# A minibinder against a bacterial ACT domain-containing protein

The surface that the binder covers on this bacterial ACT domain-containing protein is made mostly of strands and their adjoining loops. It presents phenylalanine rings beside small alanine and glycine residues, with acidic and basic side chains around them.

Target sequence: MAKQLNIFIENRPGRLKSITGILSEAGLNIHAFTIQDRGDFGLIKLIVDKPKEAYLALADRGFACALKDIVAISIDDRPGNLLKLTTLLYDHQINVIDAYGFVIEPSKRGICCLEVENLKNHPNIDQLIQQEGFTILEDEKLYEI

Starting binder, 63 residues: NKKEKRKKKLKKFIKFVAEEFGFDAEAVTVDEDGVGIELKSDLDEEDAEQVLRIIKQFIKQNQ

Folding the sequences together gives this model.
């Protein structure tokens, strides 16, 4: 499983600047991120090259952080491959509560990061995905992109 | 009033965390001094530990 860093913040100016500054000082790269606004609070979700180090660096500076298991999948950037993946998930009643993707080799490869509801209830999810011909990206390979 | 303002803000933050982790916000109790935090939920140990750390860090930041 890959790790996503979740940061629980108050919505006020300068929080993202502080977070990116701390990660930059620690020599850590952000590969992907999303920000979810929840009114008074926000949730920043990051894919970083060293999630445990990023967690410690931010927590040491007083940020409320969590590491969350996600499923990271390398997908050929071709029509129908995402439908094949989503069909597999639907057939096994696997609910995705958040997802984001990015292209790493245009017209060849992309990465899809999935937050799965009750992921621990799906212990065979990696095998199911691999049996359909997808590649699961684990810790080191995801963080090297 | 400052104490009541902090309690209200903490209650909102706990609701935010509860929604993200998928538990009932009422499962969290915080003592009057904000030192003792109790979570009664069906979360696994790892998630429960993270929830407690997140809430403790928020309380620390808002003292």

The binder meets this surface with two helices. The first lays Phe13, Phe16, Val17 and Phe21 against target Phe8. The second runs along target residues 62 to 67, and its Ile54 also reaches target Phe8.

All structures described here, and all gains, losses and neutral results, are computational estimates rather than measurements. Each trial edits the current lead, the best design so far, which is initially the starting binder. Residues belong to the binder unless marked as the target's.

## The aromatic patch and its borders

Trial 1 combines Phe16Leu, Glu19Met and Phe21Ile in the first helix, and ranks lower than the starting binder. Leu16 still touches target Phe8, Arg38 and Phe41 but gives up target Gly42 and Leu43. Ile21 loses target Phe8, while residue 19 only grazes target Arg38 in either form. Removing two rings together may leave the patch too thinly covered.

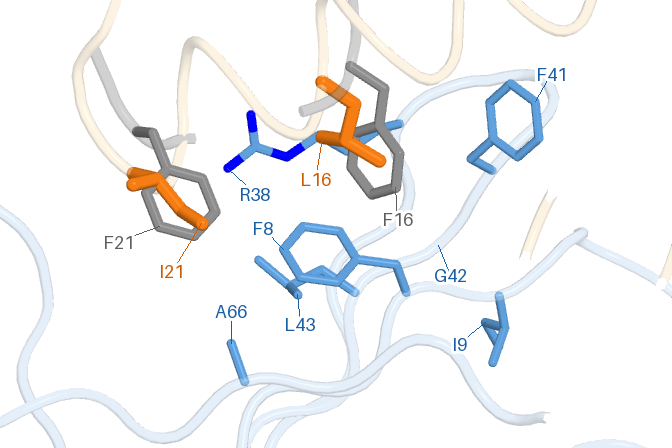
Phe16Leu and Phe21Ile near target Phe8, Phe41 and Leu43, with old side chains gray, new ones orange and target residues blue. Here and below, any dashes link polar atoms that lie close in one sampled model; some don't hold up in repeat predictions, and the text doesn't count them.

Trial 2 makes Phe13Tyr and Gln50Arg, a pair expected to reduce affinity. Tyr13 keeps the packing against target Phe8 and Phe41. In the second helix, Arg50 retains the hydrogen bond to the backbone of target Leu67 but stops packing against target Ala66, and Ile54 loses target Cys65. Either that looser fit or the added hydroxyl could be responsible.

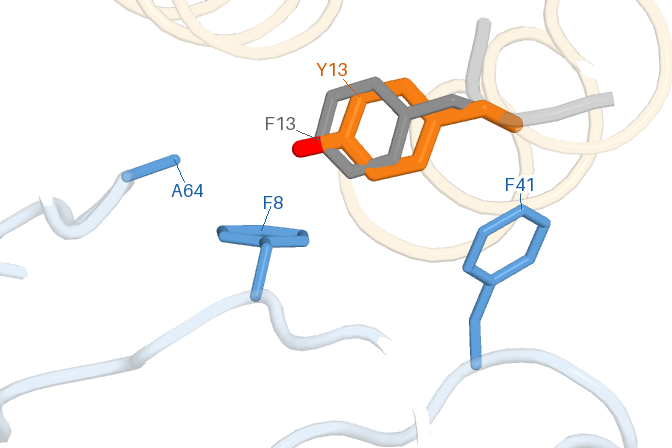
Phe13Tyr beside target Phe8, Phe41 and Ala64.

With Glu20Leu and Glu46Lys, trial 3 ranks lower. In the second helix, Lys46 turns a like-charge approach to target Asp69 into a salt bridge, but forfeits the bridge to target Lys120. Leu20, in the first helix, loses the bridge to target Lys45 and contact with target Leu43, and packing by Phe16, Val17 and Ile54 also thins. Acids appear to suit these lysine-bearing borders.

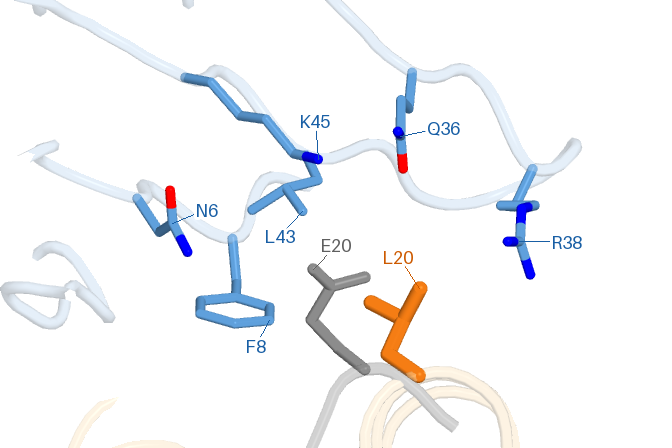
Glu20Leu among target Asn6, Phe8, Leu43 and Lys45.

Trial 4 pairs Val17Trp with Ile54Val and is expected to reduce affinity. Both new side chains touch target Phe8, but the shorter Val54 leaves target Ala64 and Cys65. Glu20 and Phe21 also lose target Phe8, which suggests that the bulky tryptophan displaces its neighbours.

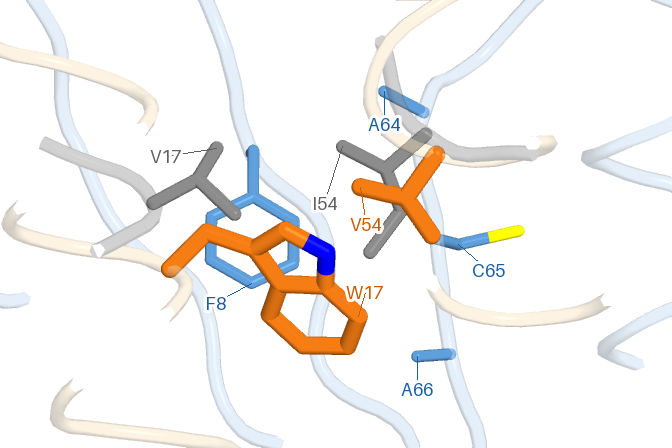
Val17Trp and Ile54Val with target Phe8, Ala64, Cys65 and Ala66.

Trial 5 introduces Phe13His, Asp44Glu and Ile54Phe, and the design ranks far lower. In the current lead, Phe13 and Ile54 both lie against target Phe8, while Asp44, in a loop, pairs with target Lys120. The edited binder cannot be placed reliably, so there are no new contacts to explain the drop.

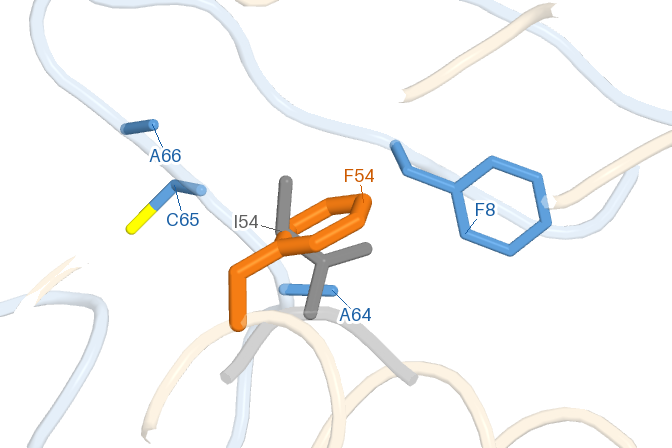
Ile54Phe with target Phe8, Ala64, Cys65 and Ala66.

Phe13Leu and Asp47Ser, in trial 6, are expected to reduce affinity greatly. They remove a ring that rests on target Phe8 and Phe41 and a second-helix acid that only brushes target Lys120. The ring seems the likelier loss, but no dependable binding geometry emerges to confirm it.

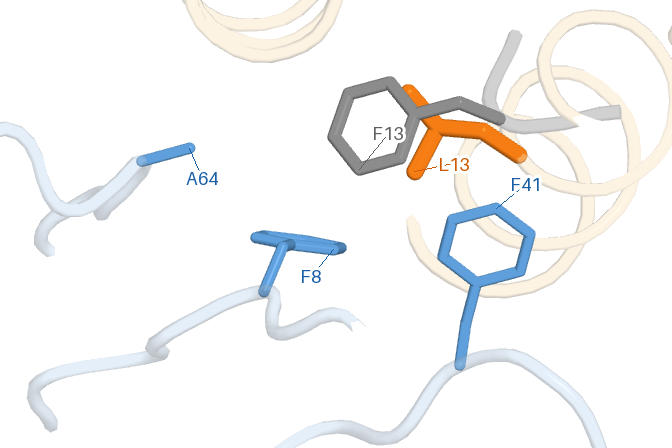
Phe13Leu near target Phe8, Phe41 and Ala64.

Trial 7, Phe16Trp with Phe21Met, ranks far lower. The edits enlarge a side chain already fitted among target Phe8, Arg38, Phe41, Gly42 and Leu43, and replace another ring with a flexible chain. Crowding is plausible, although the complex is too uncertain to show it. The starting binder remains the current lead.

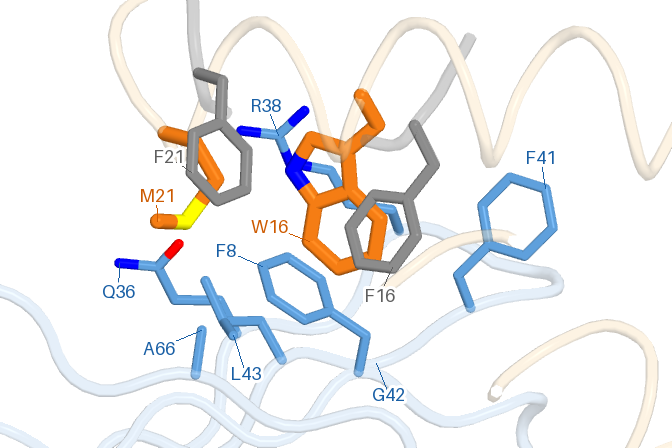
Phe16Trp and Phe21Met with target Phe8, Arg38, Phe41 and Ala66.

## The charged rim and the second helix

Trial 8 makes two charge-preserving edits in the first helix, Lys9Arg and Glu20Asp, and ranks higher. Arg9 keeps the salt bridge to target Glu10. The shorter Asp20 exchanges target Lys45 for target Lys68 as its salt-bridge partner and adds a hydrogen bond to target Asn6, though it stays near the like charge of target Glu115. Phe21 now reaches target Ala66 and Lys68, and Ile54 gains target Ala66. The shorter acid may let the binder settle closer, but its effect is not separated from that of Arg9. Both edits enter the current lead.

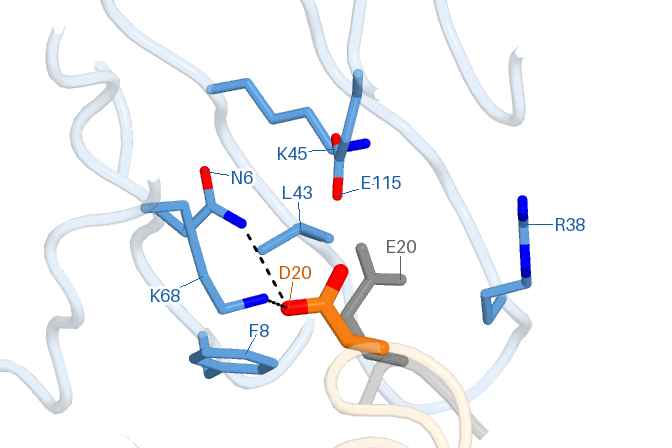
Glu20Asp among target Asn6, Lys45, Lys68 and Glu115.

In trial 9, Asp44Gln and Arg53Leu leave the ranking about the same. Neutral Gln44 touches target Lys120 without a salt bridge, and Leu53, in the second helix, cannot make arginine's hydrogen bond to target Tyr55. Neither polar link seems essential, perhaps in part because Asp47 also pairs with target Lys120 in the current lead. The edits are not kept.

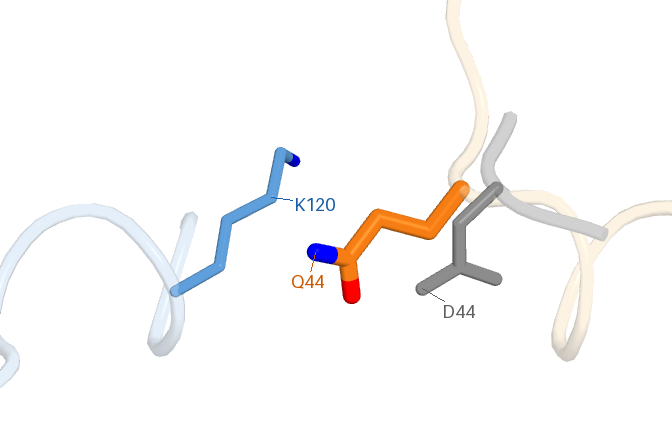
Asp44Gln beside target Lys120.

Trial 10 carries Asp47Glu and Ile54Phe, and is expected to reduce affinity sharply. Beforehand, Asp47 bridges to target Lys120 and Ile54 fits against target Phe8, Ala64, Cys65 and Ala66; afterwards, no trustworthy arrangement is found. Ile54Phe is shared with trial 5, suggesting that a rigid ring fits poorly here, although it is never tested alone.

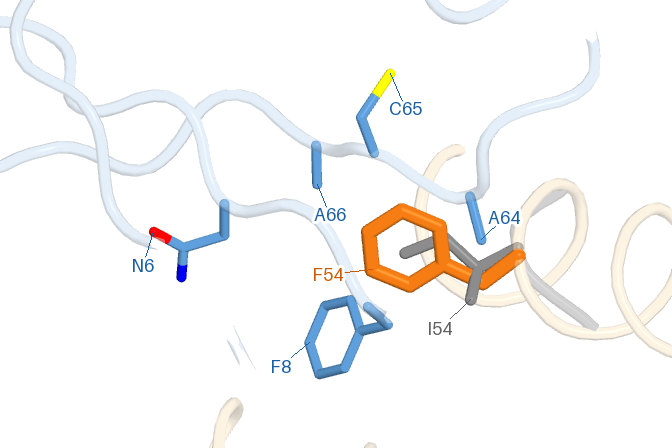
Ile54Phe near target Asn6, Phe8, Ala64 and Ala66.

Arg53Leu and Asn62Arg make up trial 11, which ranks roughly level with the current lead. The hydrogen bond to target Tyr55 disappears again, and Ile54 loses target Ala66. Near the end of the second helix, Arg62 gains a salt bridge to target Glu10 but also approaches the positive target Arg12. These effects may cancel, and neither edit is retained.

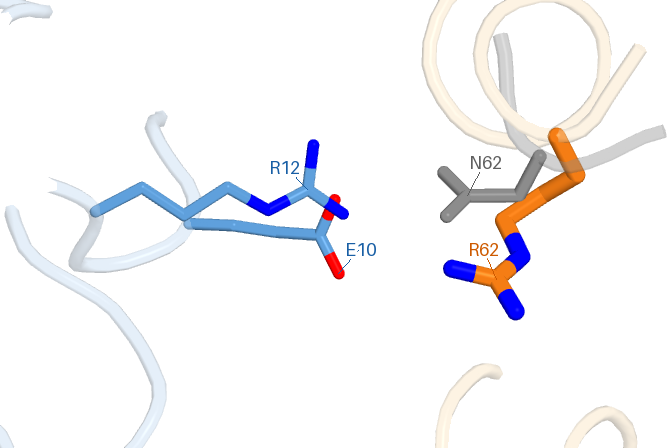
Asn62Arg with target Glu10 and Arg12.

## Side chains around target Phe8 and Ala66

Trial 12 enlarges two rings through Phe16Trp and Phe21Trp, and ranks far lower. Trp16 keeps the same partners, whereas Trp21 holds target Ala66 and Lys68 but leaves target Phe8. Phe58 also loses target Glu10. These modest changes do not explain so large a fall, though trial 7 likewise hints that tryptophan is too big for position 16.

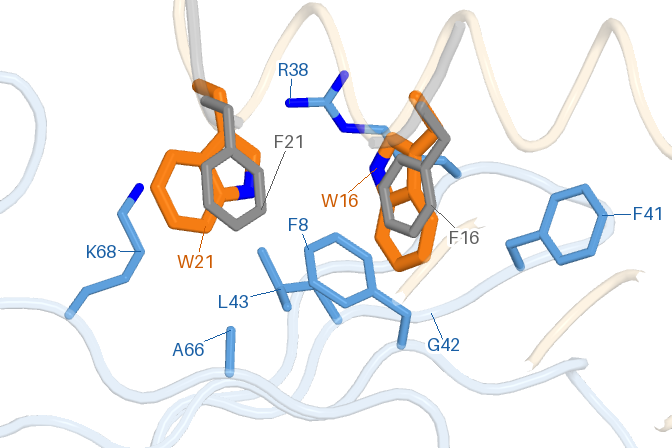
Phe16Trp and Phe21Trp with target Phe8, Phe41, Ala66 and Lys68.

Together, Lys12Glu, Phe21Tyr and Ile54Met are expected to reduce affinity in trial 13. Glu12, in the first helix, touches target Phe41 but puts a negative charge beside target Asp40, where lysine made a salt bridge. Tyr21 keeps target Lys68 and loses target Phe8 and Ala66. Met54 preserves isoleucine's contacts, while nearby Gln57 loses target Ala64.

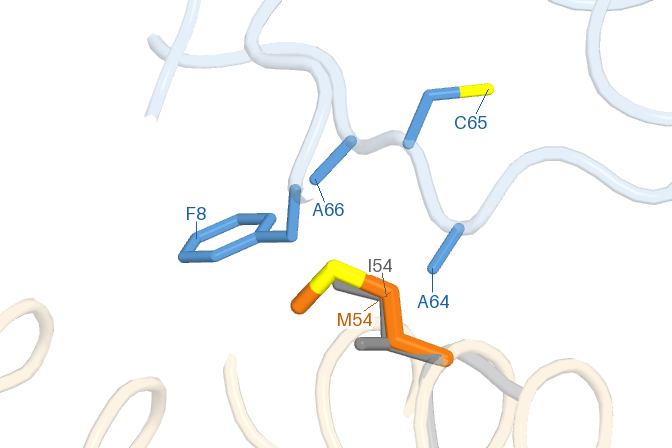
Ile54Met against target Phe8, Ala64, Cys65 and Ala66.

Trial 14 applies just Phe21Tyr and Ile54Met, and ranks lower than the current lead. The same packing losses recur, and Asp20 loses its hydrogen bond to target Asn6. The charge reversal of trial 13 is therefore not needed for a decline. Tyrosine's hydroxyl may draw the ring away from nonpolar surface, though flexible methionine could carry its own cost.

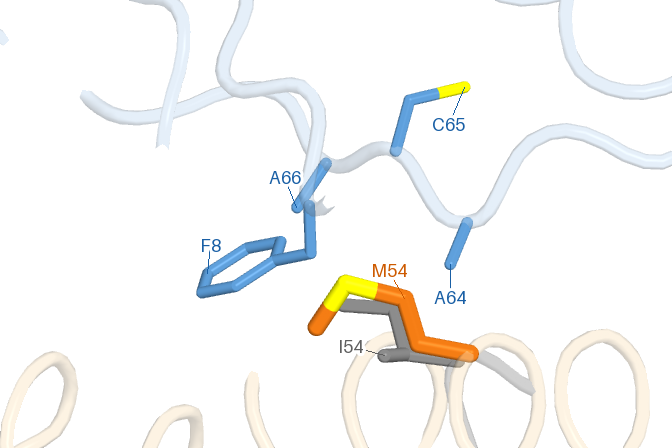
Ile54Met alongside target Phe8 and target residues 64 to 66.

Trial 15 shrinks two side chains with Phe16Leu and Ile54Val, and is expected to enhance affinity. Both still touch target Phe8, yet Leu16 loses target Leu43, Val54 loses target Cys65 and Ala66, and Phe58 loses target Glu10. The contacts do not explain the gain; relief of crowding is one possibility. Each edit also appears in a lower-ranking design, in trials 1 and 4 respectively, so the companion edits or the arrival of Arg9 and Asp20 probably matter. The pair joins the current lead.

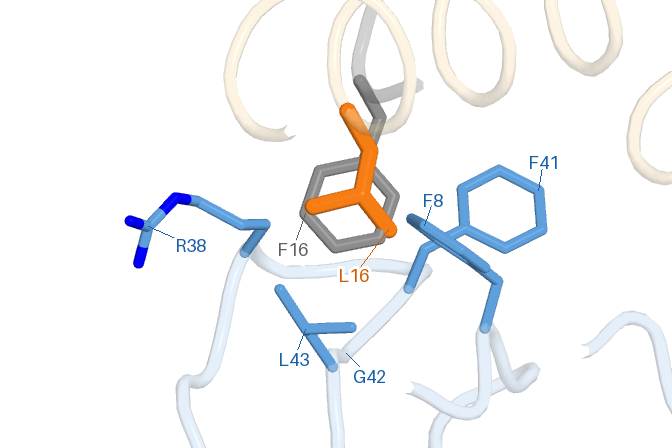
Phe16Leu among target Phe8, Arg38, Phe41, Gly42 and Leu43.

## The edge by target Phe41 and Glu10

With Phe13Gln, Asp31Ile and Gln61Asn, trial 16 ranks higher. Gln13 keeps target Phe41 but releases target Phe8, as does Phe21. Meanwhile Phe58, in the second helix, moves from target Phe41 to target Phe8 and Ala64, possibly using room vacated by the old ring at position 13. Asn61 replaces packing against target Gly62 with a hydrogen bond to its backbone. Ile31 lies in a strand without lasting target contact and could act through the binder's fold. No edit can be credited alone, and all three are carried forward.

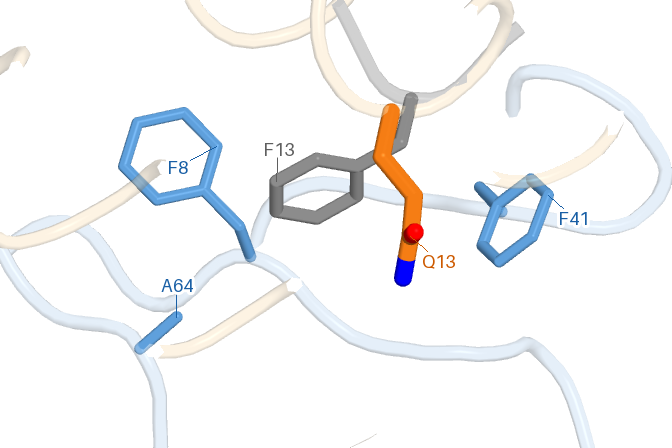
Phe13Gln beside target Phe8, Phe41 and Ala64.

Trial 17 brings Arg9Lys, Ala27Lys and Ile59Val, which are expected to reduce affinity greatly. Lys9 still touches target Phe41 but lacks arginine's salt bridge to target Glu10. Leu16, Phe21 and Asp44 each lose some packing, while Phe58 regains target Phe41. Arginine's longer reach may matter in this arrangement, although lysine makes the bridge in the starting binder. Positions 27, in a loop, and 59, in the second helix, do not engage the target, but could disturb the fold. The edits are discarded.

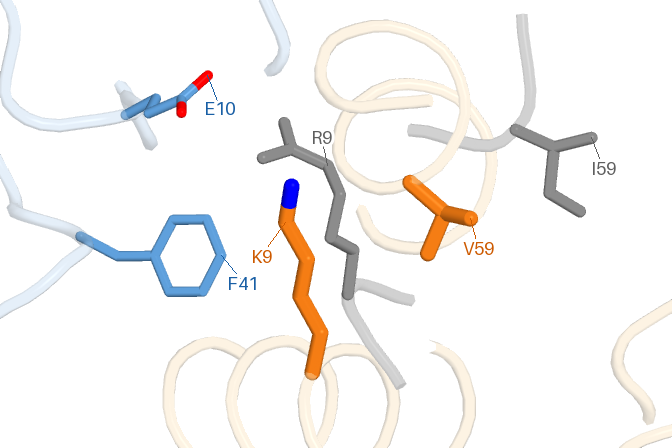
Arg9Lys and Ile59Val with target Glu10 and Phe41.

## The interface as a whole

The best design is that of trial 16, carrying Lys9Arg, Phe13Gln, Phe16Leu, Glu20Asp, Asp31Ile, Ile54Val and Gln61Asn. It ranks far higher than the starting binder, and its interface is predicted with confidence.

Final binder: NKKEKRKKRLKKQIKLVAEDFGFDAEAVTVIEDGVGIELKSDLDEEDAEQVLRVIKQFIKNNQ

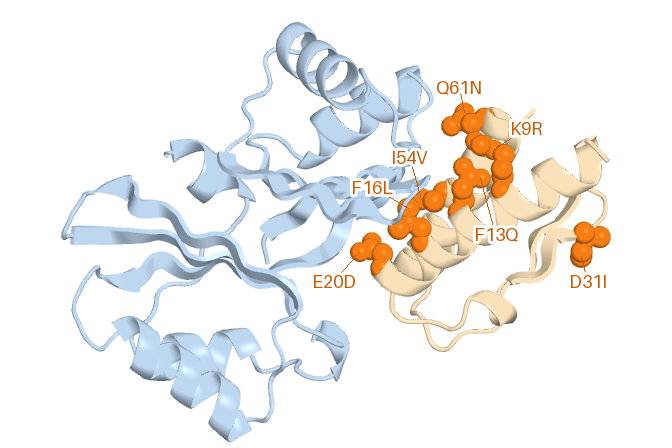
The whole final complex, with the target pale blue, the binder pale orange and side chains that differ from the start as orange spheres.

The predictions favor covering target Phe8 with modest aliphatic side chains, Leu16, Val17 and Val54, supported by the ring of Phe58. Phe21 lies against target Ala66 and Lys68, and every design replacing it ranks lower. Beside target Phe41, position 13 accepts glutamine in the final setting, although earlier combinations with tyrosine, histidine or leucine fare poorly.

Around this centre, the favored design matches the target's charges: Arg9 with target Glu10, Lys12 with target Asp40, Glu19 with target Arg38, the short Asp20 with target Lys68, and Asp44 and Asp47 with target Lys120. The amides of Gln50 and Asn61 hydrogen-bond to the target's backbone. The polar links from positions 44 and 53 appear dispensable.

The predictions disfavor designs with tryptophan at 16, 17 or 21, phenylalanine at 54, or a nonpolar residue in place of the acid at 20. Since every trial changes several residues, these preferences belong to combinations, and they point toward fitted side chains and paired charges rather than added bulk.